Student: What does the starting design look like, and how does it sit? It is a nanobody, numbered sequentially, against an NRDE family protein from unclassified Porticoccaceae.

Target: MCLLAIAFNHRPDVALAVCSNRDEFYQRPTLPMHWWQDMPVLAGRDKKEGGTWMGLSRSGRFAAVTNFRDLSKPGFHEARPKSRGNLVTDFLCSQASAQNWVNSVLESLDLYGGFNLLIYDGEQLLYLNNFNNQVRSLEPGIYALSNHLLDSPWPKVDYARQRLTETLDDQRSNQQICDDLLGLLEKNQNYPDHLLPDTGVSADWERRLSSAFIVAEDYGTRASTSIVLSNSGSSVAERTYIKGIAEQSEIFTF

Starting binder: QVQLVESGGGLVQAGGSLRLSCAASGRTSSIFRVGWFRQAQGKEREFVATIILEDDFTYYTNSVKGRFTISRDDATNTVYLQMNSLKPEDTAIYYCAAALDFFGISLKRTSEFNYWGQGTQVTVSS

Tutor: It has no reliably predicted position on the target. All structures and binding outcomes here are computed, with no measurements behind them.

Student: Would Phe57Trp, in the binder's CDR2, make a stronger or weaker candidate?

Tutor: Phe57 has no dependable contacts to compare. Stronger, it seems, and this becomes the working design. Trp57 lies against the target's Phe25, Gln27, Arg28 and Lys48. Its broad ring probably suits both the aromatic neighbour and the long polar side chains.

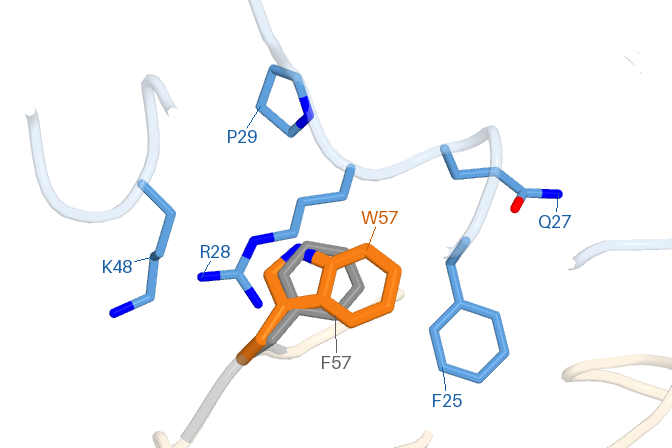
Phe57Trp by target Phe25, Gln27, Arg28 and Lys48, with the old side chain gray, the new orange and target residues blue. These views use one predicted model apiece and draw its polar contacts as dashes; a bond that most other predictions lack is treated as absent in the text.

Student: Binder Leu100, in CDR3, grazes target Leu71. Does Leu100Tyr strengthen the hold?

Tutor: No, predicted binding stays roughly where it was, so Leu100 remains. Tyr100 reaches target Ser202, and contacts appear with target Gly75 and Arg84, without evident benefit.

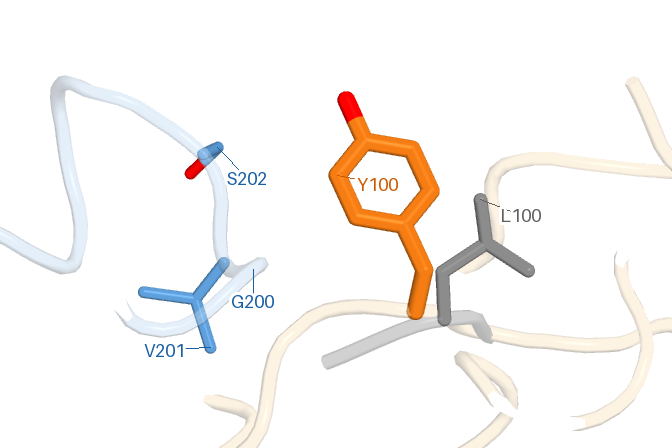
Leu100Tyr near target Gly200, Val201 and Ser202.

Student: Evaluate Leu100Tyr/Phe102Ile/Leu107Trp in CDR3.

Tutor: Leu100 and Phe102 brush target Leu71 and Val201 respectively. Leu107 rests on target Phe25, Gln27 and Asp218, with a backbone hydrogen bond to Asp218. Predicted affinity falls sharply, and the design is dropped. No reliable pose remains. Tryptophan may crowd position 107, but its effect isn't isolated.

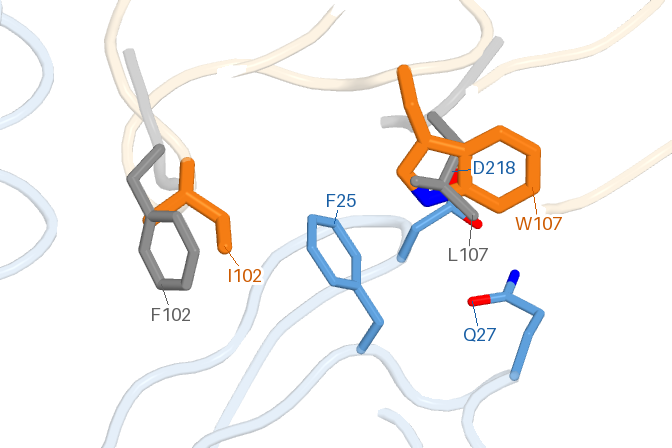
Leu107Trp and Phe102Ile laid onto the earlier pose, with target Phe25, Gln27 and Asp218.

Student: Tell me if Ile31Ala/Asp55Pro/Ser106Gly, spanning the CDRs, compromises binding.

Tutor: Ile31 contacts target Phe76. Asp55 forms a salt bridge with target Arg28, though near the like-charged Glu49. Ser106 touches target Glu217 and hydrogen-bonds to Asp218. Yes, modelled binding is badly compromised, so none is kept. The pose becomes uncertain; lost packing, lost polar pairing or altered loop flexibility could each contribute.

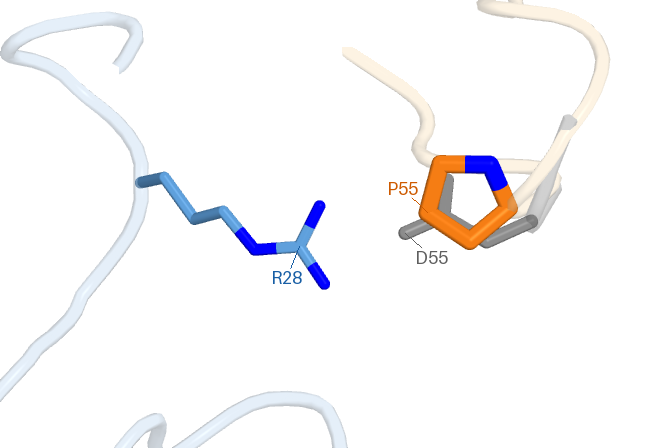
Asp55Pro laid onto the earlier pose, with target Arg28.

Student: Assume Ile105Phe is introduced in CDR3. Is binding predicted to drop?

Tutor: Ile105 sits against target Trp205, Arg208, Ala216 and Glu217, pairing its backbone with those of Glu217 and Asp218. Binding is predicted to rise, giving a new working design. Phe105 loses Glu217, keeps the rest and adds target Tyr219. A ring plausibly fills this aromatic-lined patch better.

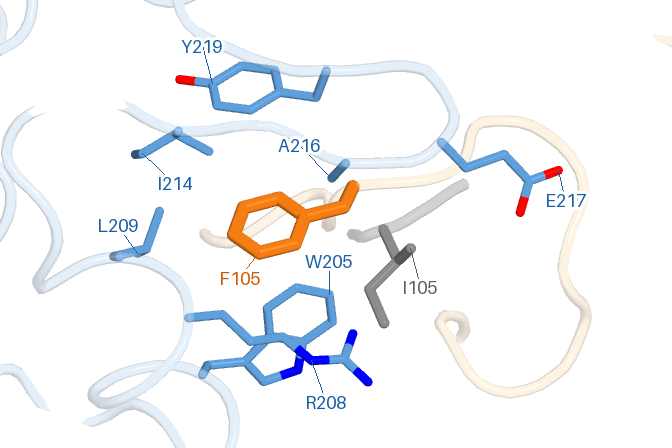
Ile105Phe among target Trp205, Arg208, Ala216, Glu217 and Tyr219.

Student: Binder Leu107 still meets target Phe25, Gln27 and Asp218. Is Leu107Phe a stronger or weaker candidate?

Tutor: Weaker, by the predictions, so leucine stays. Phe107 keeps the same partners, and binder Lys108 even gains a salt bridge with Asp218. The contacts don't explain the loss, though a ring may fit less comfortably here.

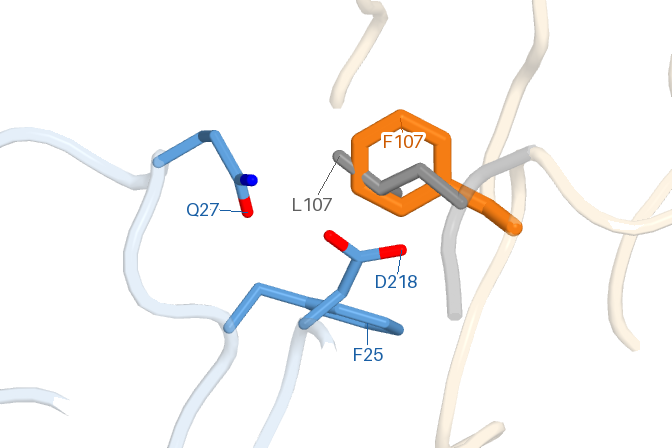
Leu107Phe beside target Phe25, Gln27 and Asp218.

Student: Gly104, in CDR3, only skims target Phe25, Trp205 and Tyr219. Does Gly104Val strengthen binding?

Tutor: No, computed binding is about the same, and glycine is retained. Val104 settles against Phe25, while binder Glu54 gains a hydrogen bond to target Asn67. There seems to be room for a small side chain, but little reward.

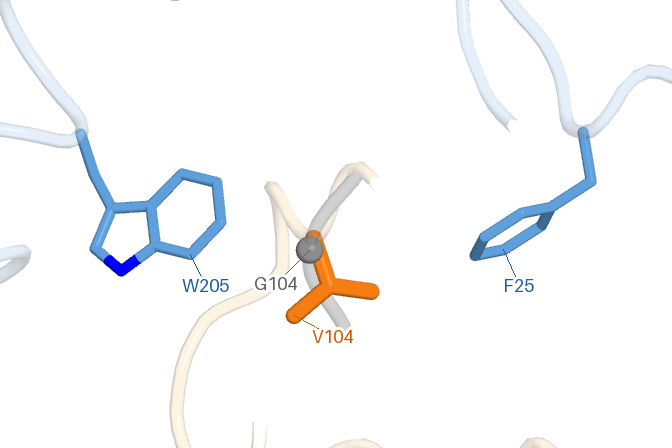
Gly104Val near target Phe25 and Trp205.

Student: Binder Phe102 now leans on target Val201 and Trp205. How does Phe102Leu affect affinity?

Tutor: There is no discernible predicted effect, and Phe102 stays. Leu102 contacts target Arg69 instead, so one patch of packing may simply replace another.

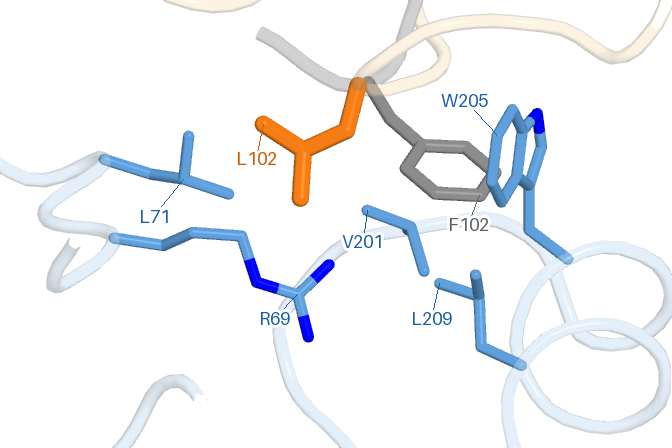
Phe102Leu with target Arg69, Val201 and Trp205.

Student: Arg109, in CDR3, lies along target Glu217 and forms a salt bridge with it. Does Arg109His compromise binding?

Tutor: No, predicted binding is intact but no better, so arginine remains. His109 still touches Glu217 and hydrogen-bonds to it, suggesting a full positive charge is dispensable.

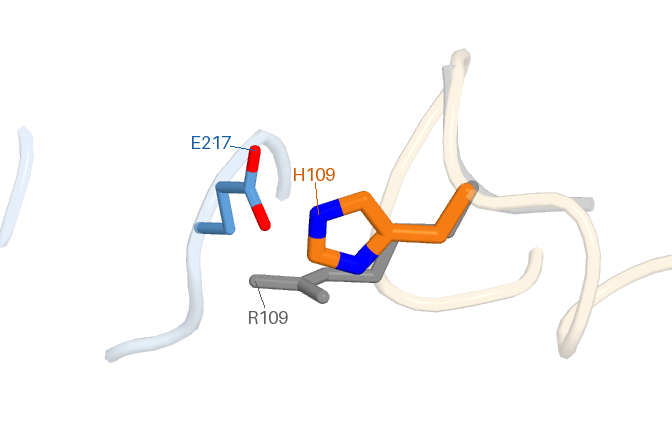
Arg109His beside target Glu217.

Student: Binder Leu100 has no persistent target contact in this working design. With Leu100Val, is binding predicted to drop?

Tutor: No, it's predicted to rise greatly, and Val100 joins the working design. Valine makes no lasting contact either, but binder Phe32 now meets target Leu71. The effect is presumably indirect: a short, branched side chain may help the loops settle in a way leucine and tyrosine don't.

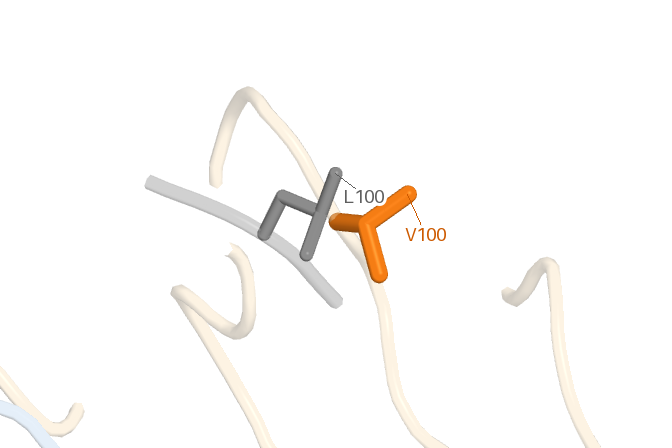
Leu100Val, with no target residue close enough to draw.

Student: Ser29, in CDR1, has a backbone hydrogen bond with target Gly75. Is Ser29Phe a stronger or weaker candidate?

Tutor: Weaker, it seems, so it is set aside. Phe29 preserves that bond and adds contact with target Leu71, Lys73 and Pro74. That doesn't account for the decline, although accommodating the ring could carry a cost.

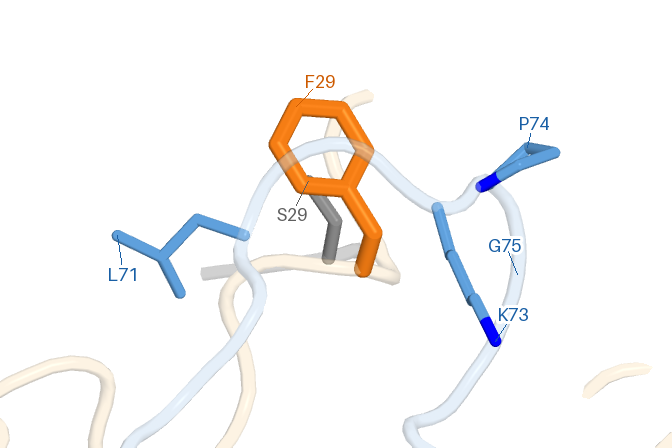
Ser29Phe against target Leu71, Lys73, Pro74 and Gly75.

Student: Does Ser30Ile/Ala99Val/Phe113Tyr strengthen the hold? Ser30 in CDR1 and the other two in CDR3 have no regular target contact.

Tutor: Yes, it strengthens predicted binding, and all are carried forward. The replacements also make no regular contact. However, binder Asp101 now touches target Val201 and hydrogen-bonds to Ser202's backbone. Binder Phe102 takes over target Tyr219 from Phe103, while Ser106 loses its bond to target Asp218. CDR3 appears to reseat, though no single substitution can be credited.

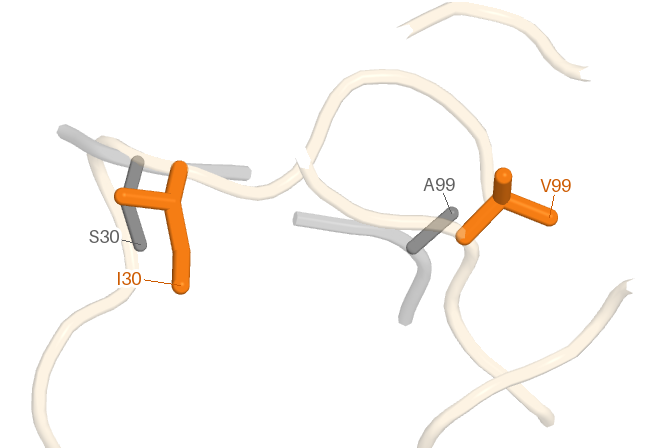
Ser30Ile and Ala99Val, with no target residue close enough to draw.

Student: Evaluate Phe103Thr/Gly104Asn/Leu107Phe in CDR3.

Tutor: Phe103 rests on target Phe25, Gly104 skims Phe25, Trp205 and Tyr219, and Leu107 has its usual partners. Computed affinity decreases steeply, so the working design stands. Thr103 contacts target Leu209 instead, Asn104 makes only glancing contact, and Phe107 keeps leucine's partners. Binder Phe32 loses target Leu71 and His77, and Asp101 loses its Ser202 bond. Leu107Phe is unfavorable alone, and giving up ring packing on Phe25 may add to that.

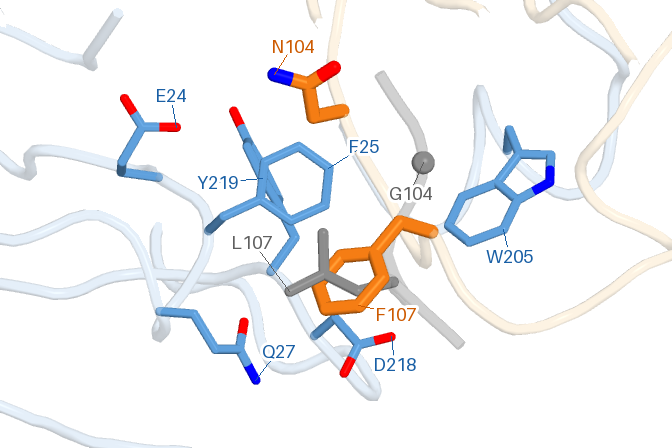
Leu107Phe and Gly104Asn near target Phe25, Gln27, Asp218 and Tyr219.

Student: Tyr59, in CDR2, lies against target Gln27. Tell me if Tyr59Arg compromises binding.

Tutor: Yes, severely in the predictions, so tyrosine stays. Arg59 touches and hydrogen-bonds to Gln27, but binder Leu107 loses that residue and Asp101 loses its Ser202 bond. Despite new hydrogen bonds from binder Ser106, flexible arginine may support the interface less well than a flat ring.

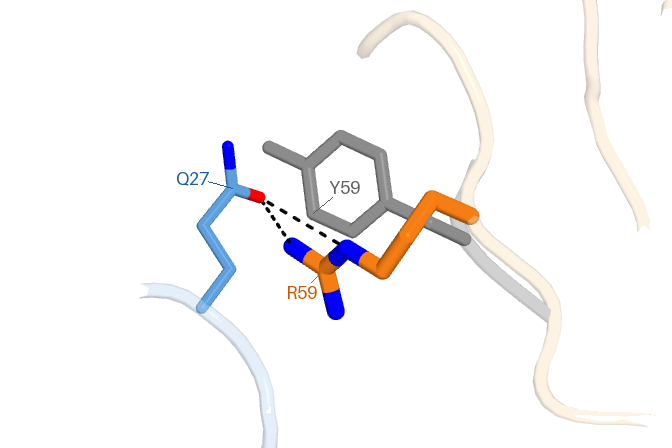
Tyr59Arg beside target Gln27.

Student: Which design is best overall?

Tutor: The one carrying Ser30Ile/Phe57Trp/Ala99Val/Leu100Val/Ile105Phe/Phe113Tyr. It is predicted to bind far better than the start, with a confidently modelled interface.

Its sequence: QVQLVESGGGLVQAGGSLRLSCAASGRTSIIFRVGWFRQAQGKEREFVATIILEDDWTYYTNSVKGRFTISRDDATNTVYLQMNSLKPEDTAIYYCAAVVDFFGFSLKRTSEYNYWGQGTQVTVSS

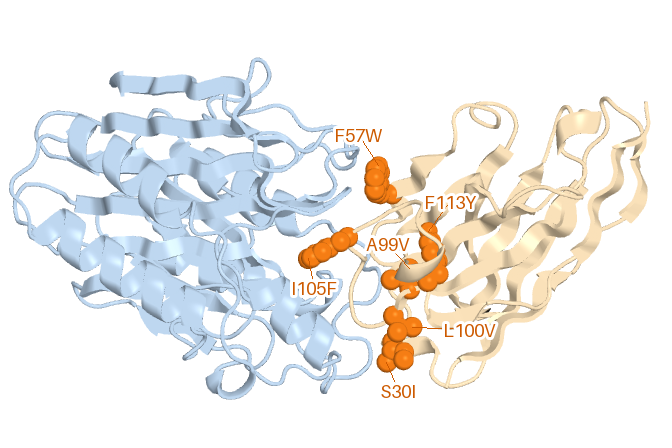
The whole final complex, target pale blue and binder pale orange, with side chains that differ from the start as orange spheres.

Student: What does this target want from a binder?

Tutor: The predictions favor aromatic packing on two patches. Binder Trp57, Tyr59, Phe103 and Leu107 cover the area around target Phe25 and Gln27. Binder Phe105 fits among target Trp205, Arg208, Leu209, Ile214, Ala216 and Tyr219, secured by backbone hydrogen bonds and flanked by Phe102.

Around these, the model pairs binder Glu54, Asp55 and Glu112 with target Arg84, Arg28 and Arg208 respectively, though none is tested alone. Binder Arg109 pairs with target Glu217, where histidine also serves. Away from direct contact, valine is favored at binder position 100.

The predictions argue against phenylalanine at binder positions 29 and 107, arginine at 59, and assuming that extra contacts mean a better design.